User: A lone tryptophan sits in a helix of Paramecium programmed cell death protein 5. What does a nanobody need to bind around it?

Target: MDQLDQKQLEQLKQQQAQKEQMEEIKKSILTQILTPEAKQRLANIKLVKPEKAELIEVQLCQWAKQGKITNQLSEDELIKLLEAAEGQKKQETKVTFQRRKLSSDDDDDI

Starting nanobody: DVQLVESGGGSVQAGGSLRLSCAASGRTSGILEVAWFRQAPGKEREFVVAIILVLGHTSYADSVKGRFTISVDNAKDTVYLQMNSLKPEDTAVYYCAAQLFGSGRADEFDYWGLGTQVTVSS

Co-folded model of the target and the binder:
Amino acid sequence: MDQLDQKQLEQLKQQQAQKEQMEEIKKSILTQILTPEAKQRLANIKLVKPEKAELIEVQLCQWAKQGKITNQLSEDELIKLLEAAEGQKKQETKVTFQRRKLSSDDDDDI
Amino acid sequence: DVQLVESGGGSVQAGGSLRLSCAASGRTSGILEVAWFRQAPGKEREFVVAIILVLGHTSYADSVKGRFTISVDNAKDTVYLQMNSLKPEDTAVYYCAAQLFGSGRADEFDYWGLGTQVTVSS
């Protein structure tokens, strides 16, 4: 009876250590592939929307492991990724006709 | 809810070129990644190329590097695959696939086209 309880407890400790190791690997990858500004932005998002932040972190780590991320992601690129991942097609970050005056029917957007 | 339609397949002699198109429609603004896969008769489907749309990052299978080029026309919600120096081994049905907000698996894509046949003869 007591030996089974000790074995189950030891298995739980091993599972916890594996989870902590995986979190450290994830953080190491994210530190390599995110600029300091992007890393700080992701940390702030994690405070407000931890579920969404975790999904983005997993996606980024998977792309990094597949060799699909060759340059560090900027804060702007991270924001674009987060907006795409929401599944809502909102262009709230920037207007589509910035600095475009060539073929607009309205040269004066203000 | 995204629909993908491939076009541009056909028959060509070895050394020739083809340009495949993948037109996306529906709720396309949520697409994170587009990829091309191919499947020859009796073989498993294999990865060809992918692009992470938001980042512009591309990755190619070794068998097609230097011969195939992926590109995007955001105004038309269309992804292109330019295939040059085609070989008989490139004969397959080519599928376009799109991933919205991703799962954990490298080839787990949410939407797939019906495919377009590419045949390369000697």
């Amino acid at each position: 009876m007591d030996q089974l309880d000790q074995k189950q407890l030891e298995q739980l400790k091993q599972q916890q250590a594996q989870k902590e190791q995986m979190e450290e690997i994830k953080k190491s990858i994210l530190t390599q592939i995110l600029t300091p500004e992007a890393k700080q932005r992701l940390a702030n998002i994690k405070l407000v929307k931890p579920e969404k932040a975790e999904l983005i972190e997993v996606q980024l780590c998977q792309w990094a492991k597949q060799g699909k991320i060759t340059n560090q992601l900027s804060e702007d690129e991270l924001i674009k990724l987060l907006e795409a991942a929401e599944g809502q097609k909102k262009q709230e970050t920037k207007v589509t006709f910035q600095r475009r005056k060539l073929s607009s029917d309205d040269d004066d957007d203000i | 809810d995204v629909q993908l339609v491939e076009s541009g397949g056909g028959s060509v002699q070895a050394g020739g070129s083809l340009r495949l198109s993948c037109a996306a429609s529906g709720r396309t603004s949520g697409i994170l990644e587009v990829a091309w896969f191919r499947q020859a008769p009796g073989k498993e489907r294999e990865f060809v190329v992918a692009i992470i749309l938001v980042l512009g990052h591309t990755s190619y299978a070794d068998s097609v590097k230097g011969r195939f080029t992926i590109s995007v026309d955001n105004a038309k919600d269309t992804v292109y695959l330019q295939m040059n120096s085609l070989k008989p081994e490139d004969t397959a049905v080519y599928y376009c696939a799109a991933q919205l907000f991703g799962s954990g698996r490298a080839d787990e894509f949410d939407y797939w086209g019906l495919g377009t046949q590419v045949t390369v003869s000697s």

Reply: That tryptophan, target W63, meets nanobody L32, E33 and I52, numbered sequentially rather than by an antibody scheme. Every structure and effect on binding here is a computational judgment from a predicted interface, not a measurement. Each trial makes replacements in the parent, the best nanobody so far.

User: What does S103R do in CDR3?

Reply: S103 has no consistent target contact, yet the replacement is predicted to be damaging. The variant cannot be placed reliably, and the contacts don't explain why.

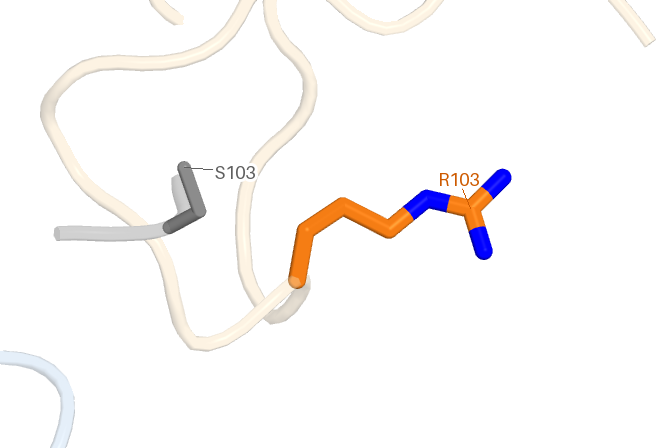
S103R overlaid on the parent's pose, old side chain gray and new orange, with no target residue (otherwise blue) near enough to draw. In every panel, a dashed line is a polar contact in that particular model; some don't hold up in repeat predictions, and the text doesn't count them.

User: And I52W+F101Y+S103Q?

Reply: I52 in CDR2 rests on target W63, F101 in CDR3 covers target L55, I56 and A85, and S103 is free. The modelled interface deteriorates sharply, leaving no dependable pose. Extra bulk may crowd the site, but no replacement is isolated.

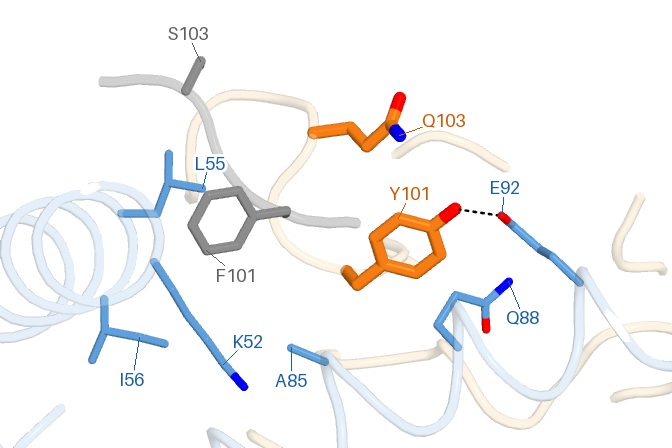
F101Y and S103Q with target L55, I56 and A85.

User: What about S59T?

Reply: S59 in CDR2 grazes target K68. Predicted binding is stronger, and T59 joins the parent. Threonine sits against K68, its added methyl probably meeting the lysine's hydrocarbon stem.

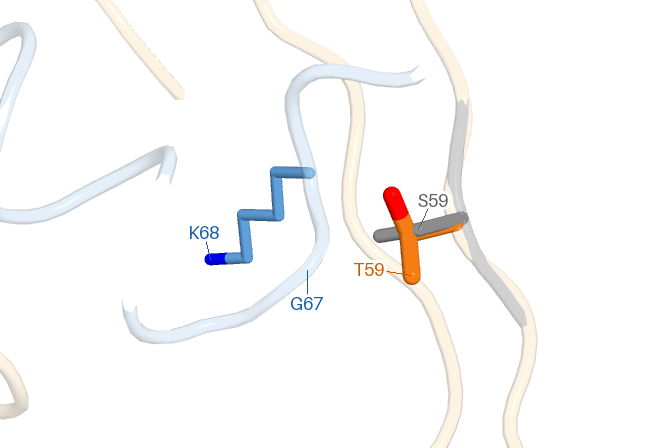
S59T in the new pose, beside target G67 and K68.

User: How does Q99L+F101L fare?

Reply: In CDR3, Q99 brushes target Q59, Q62 and W63, while F101 covers its hydrophobic patch and makes a backbone hydrogen bond to target Q88. The pair is predicted to be advantageous and is kept. L99 remains peripheral; L101 retains the patch, loses that bond and adds target Q59. Nanobody E33 gains packing against W63, while L32 leaves Q59. Leucine may fit these helices better, though either replacement could be responsible.

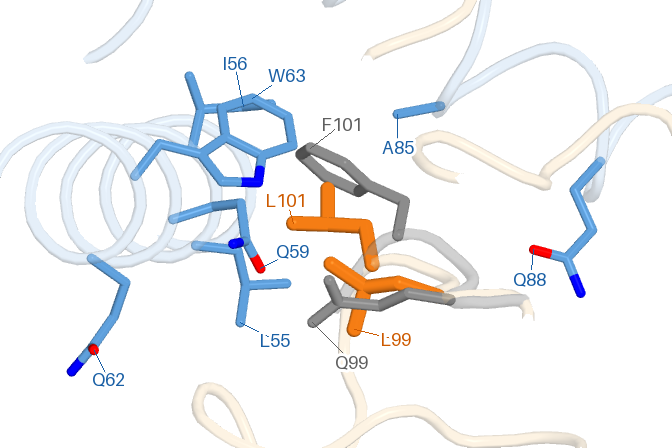
Q99L+F101L with target L55, I56, Q59, W63 and A85.

User: And E33L in CDR1?

Reply: E33 lies against target W63 and K68, hydrogen-bonding to the first and forming a salt bridge with the second. Predicted binding is much weaker, with no reliable placement. Leucine can make neither polar interaction, which likely explains the loss.

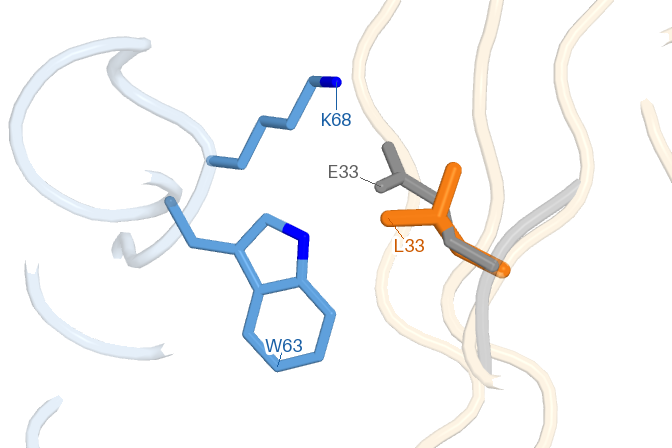
E33L overlaid on the parent's pose, with target W63 and K68.

User: What about R27N+G30S+L32W?

Reply: In CDR1, R27 has no lasting contact, G30 skims target A84 and Q88, and L32 nestles against target W63, A84 and A85. The variant comes out behind in the prediction. W32 adds target I56 and L81, but nanobody L101 loses target L55 and I56, and E33 loses its W63 packing. The large ring may displace its neighbors.

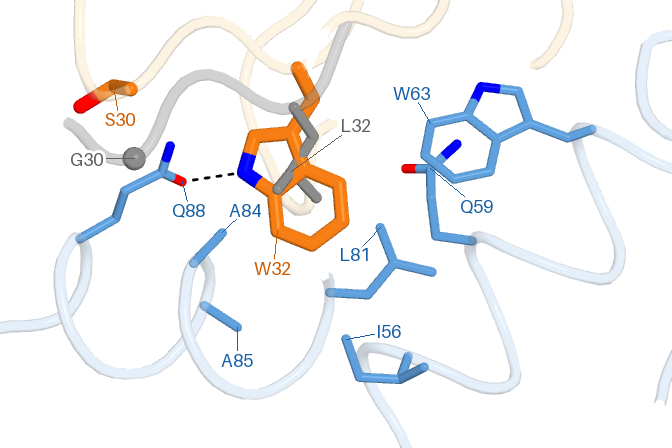
L32W and G30S with target I56, W63, L81 and A84.

User: What happens with G30N+I52L+L101Y?

Reply: G30 borders target A84 and Q88, I52 meets target W63, and L101 covers target L55, I56, Q59 and A85. The combination is predicted to destabilize the complex greatly. Without a trustworthy pose, the cause stays unresolved.

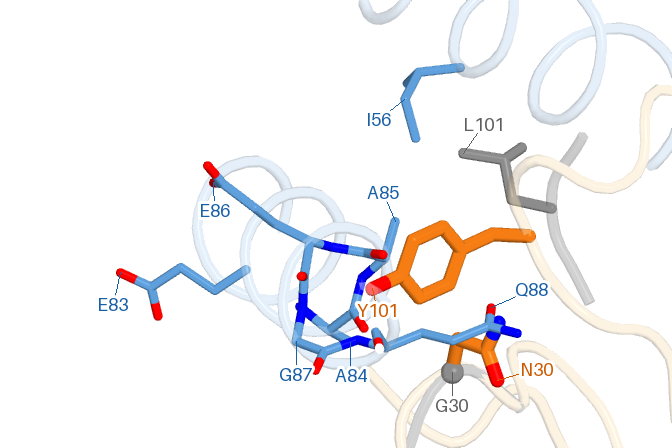
L101Y and G30N on the parent's pose, near target I56, A85 and Q88.

User: And S29E+G30H+E33M?

Reply: S29 hydrogen-bonds to the target's G87 backbone, G30 skims target A84 and Q88, and E33 holds target W63 and K68. The modelled interface deteriorates severely, and placement becomes uncertain. Losing E33's carboxylate could suffice, judging by E33L.

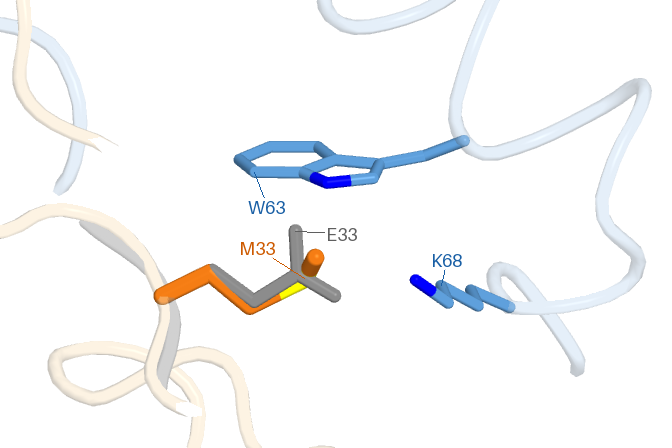
E33M on the parent's pose, beside target W63 and K68.

User: How about T59R+L99M+L101V?

Reply: T59 leans on target K68, L99 brushes target Q59 and W63, and L101 covers the patch around target I56. This is predicted to be highly damaging, with no clear binding arrangement. Arginine might repel K68, and valine might fall short of the patch.

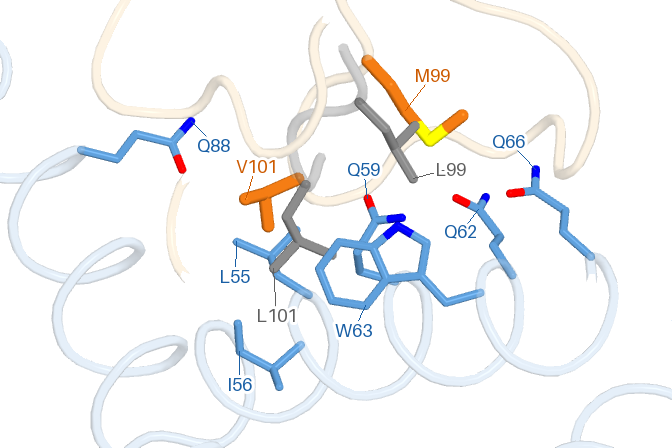
L101V and L99M with target L55, I56, Q59 and W63.

User: What does H57W+L100G+F109Y do?

Reply: H57 in CDR2 lightly contacts target K68, I69, N71, L73 and E77. In CDR3, L100 has no regular partner and F109 grazes K68. The modelled interface improves, and all three carry forward. W57 settles against target I69, L73 and E77, while nanobody L55 gives up L73. Y109 hydrogen-bonds to K68, and G100 stays unengaged. The broader indole plausibly fills space histidine leaves open.

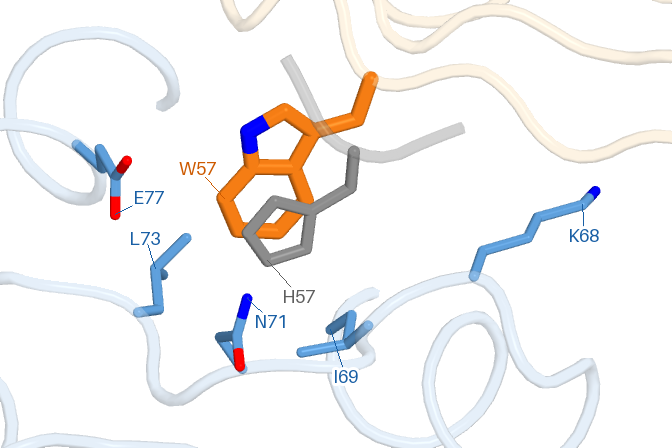
H57W with target I69, L73 and E77.

User: What if W57H restores the histidine alone?

Reply: W57 spans target I69, L73 and E77. Predicted binding is weaker. Histidine makes only glancing contacts, although nanobody L55 regains target L73 while losing target L81. This isolates a contribution from tryptophan, probably through hydrophobic coverage.

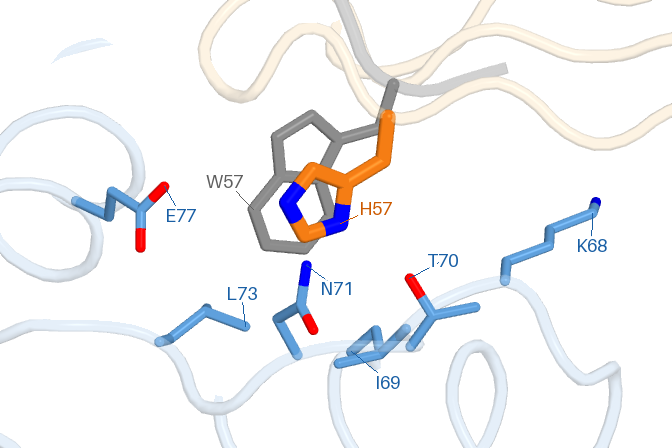
W57H with target I69, N71, L73 and E77.

User: And L99W+D107S?

Reply: L99 skims target Q59 and W63, and D107 in CDR3 just reaches target Q62. The pair comes out behind in the prediction. W99 presses against Q59 and W63, and S107 grazes Q59, so closer contact need not help.

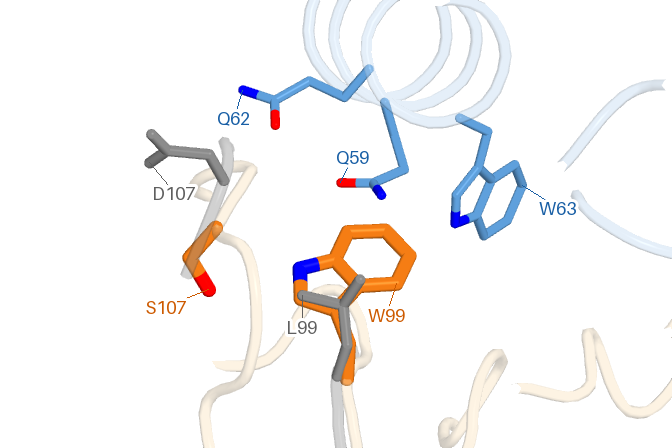
L99W+D107S with target Q59, Q62 and W63.

User: What about I52L by itself?

Reply: I52 rests on target W63. The replacement is predicted to destabilize the complex. L52 still meets W63, but the pose shifts: nanobody E33 loses its W63 packing and V54 loses target A84, while W57 gains target N71. Side-chain branching apparently matters here.

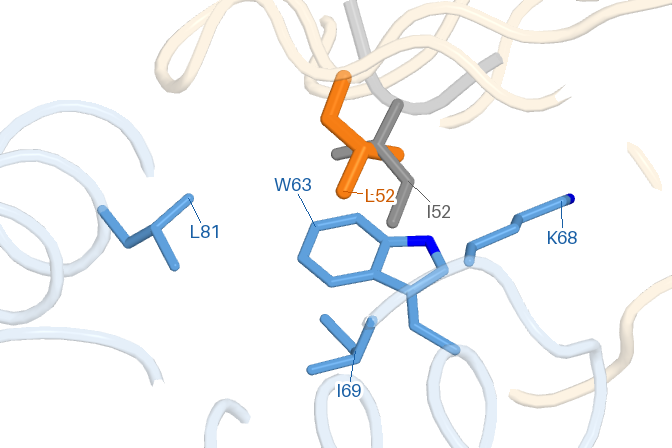
I52L with target W63, I69 and L81.

User: And G30N+D107H?

Reply: G30 lightly meets target A84 and A85, and D107 brushes target Q62. The modelled interface deteriorates. In a shifted pose, N30 skims target A84, E86 and G87, H107 disengages, and nanobody L55 gains target L73. Glycine's smallness may matter, but its effect isn't separated.

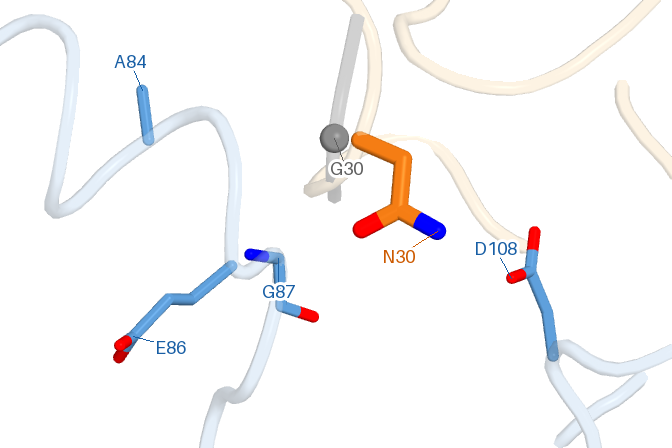
G30N in the new pose, near target A84, E86 and G87.

User: How does L99W fare alone?

Reply: L99 sits at the edge of target Q59 and W63. The variant comes out far behind in the prediction. W99 now lies against Q59 only. Tryptophan seems to fit poorly, and D107S may soften that cost in the earlier pair.

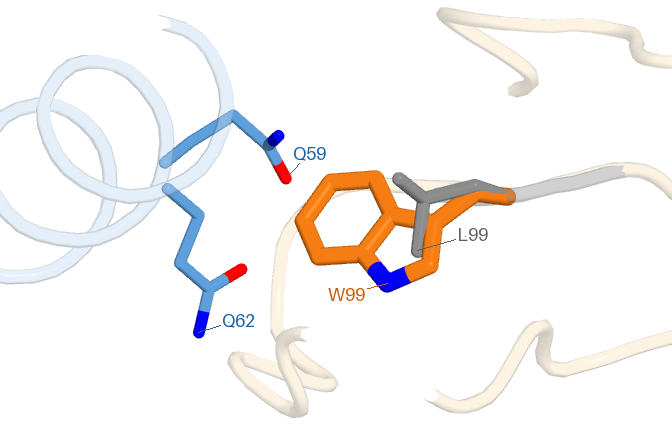
L99W in the new pose, with target Q59 and Q62.

User: What about E33M+V54Y+L55Y?

Reply: E33 holds target W63 and K68. In CDR2, V54 contacts target K80, L81 and A84, and L55 contacts target E77, K80 and L81. Predicted binding is far weaker, without a credible pose. The missing carboxylate is again suspect, so the tyrosines cannot be judged separately.

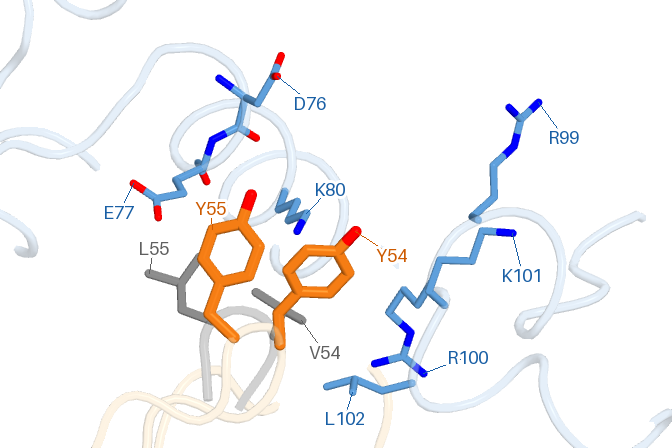
V54Y and L55Y on the parent's pose, near target D76, E77 and K80.

User: And L55R+T59D+L99Y?

Reply: Nanobody L55 lies along target E77, K80 and L81, T59 against target K68, and L99 beside target Q59 and W63. The set is predicted to be severely damaging, and no placement is convincing. Lost nonpolar packing or another large ring at position 99 could be responsible.

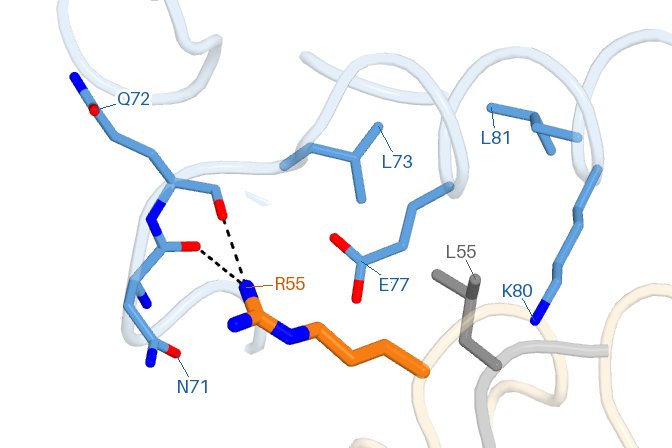
L55R with target E77, K80 and L81.

User: What does Y109W do?

Reply: Y109 hydrogen-bonds to target K68. The replacement is predicted to be tolerated, with about the same result, so the parent keeps tyrosine. W109 only grazes K68, suggesting that this bond is dispensable.

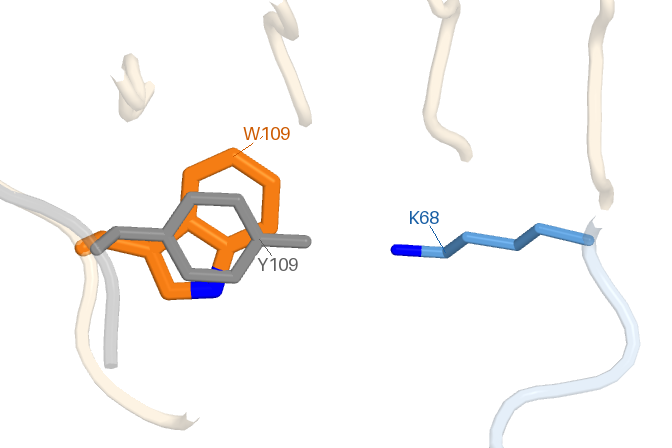
Y109W beside target K68.

User: Which design is best overall?

Reply: The one carrying H57W+S59T+Q99L+L100G+F101L+F109Y comes out far ahead of the start in the prediction, with a confidently modelled interface.

Its sequence: DVQLVESGGGSVQAGGSLRLSCAASGRTSGILEVAWFRQAPGKEREFVVAIILVLGWTTYADSVKGRFTISVDNAKDTVYLQMNSLKPEDTAVYYCAALGLGSGRADEYDYWGLGTQVTVSS

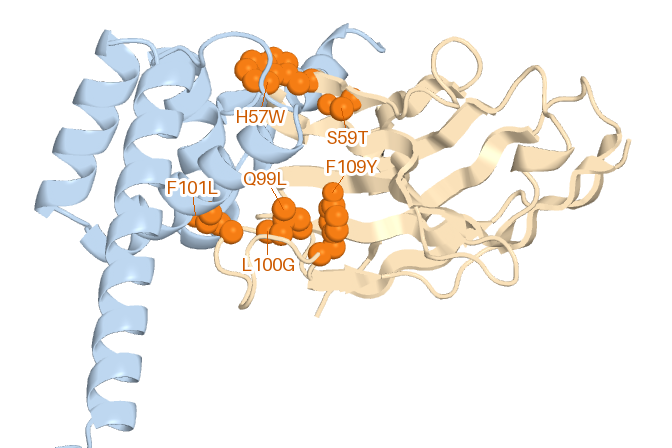
The whole final complex, target pale blue and nanobody pale orange, with side chains that differ from the start as orange spheres.

User: So what does this target want?

Reply: The predictions favor a polar anchor surrounded by fitted hydrophobic side chains. Nanobody E33 supplies the carboxylate for target W63 and K68, with aliphatic L32 and I52 flanking the tryptophan. Nanobody T59 and framework F47 lie against K68, and position 109 accepts tyrosine or tryptophan.

Farther out, they favor a broad ring at nanobody position 57 for target I69, L73 and E77. The best design also keeps aliphatic V54 and L55 against target K80 and L81, and L101 against target L55, I56, Q59 and A85.

They argue against removing the nanobody's E33 carboxylate, changing I52 to leucine, returning W57 to histidine, or placing tryptophan at 99 or arginine at 103. Tryptophan at 32, larger residues at 30, and tyrosine or valine at 101 look unfavorable too, but appear only in combinations.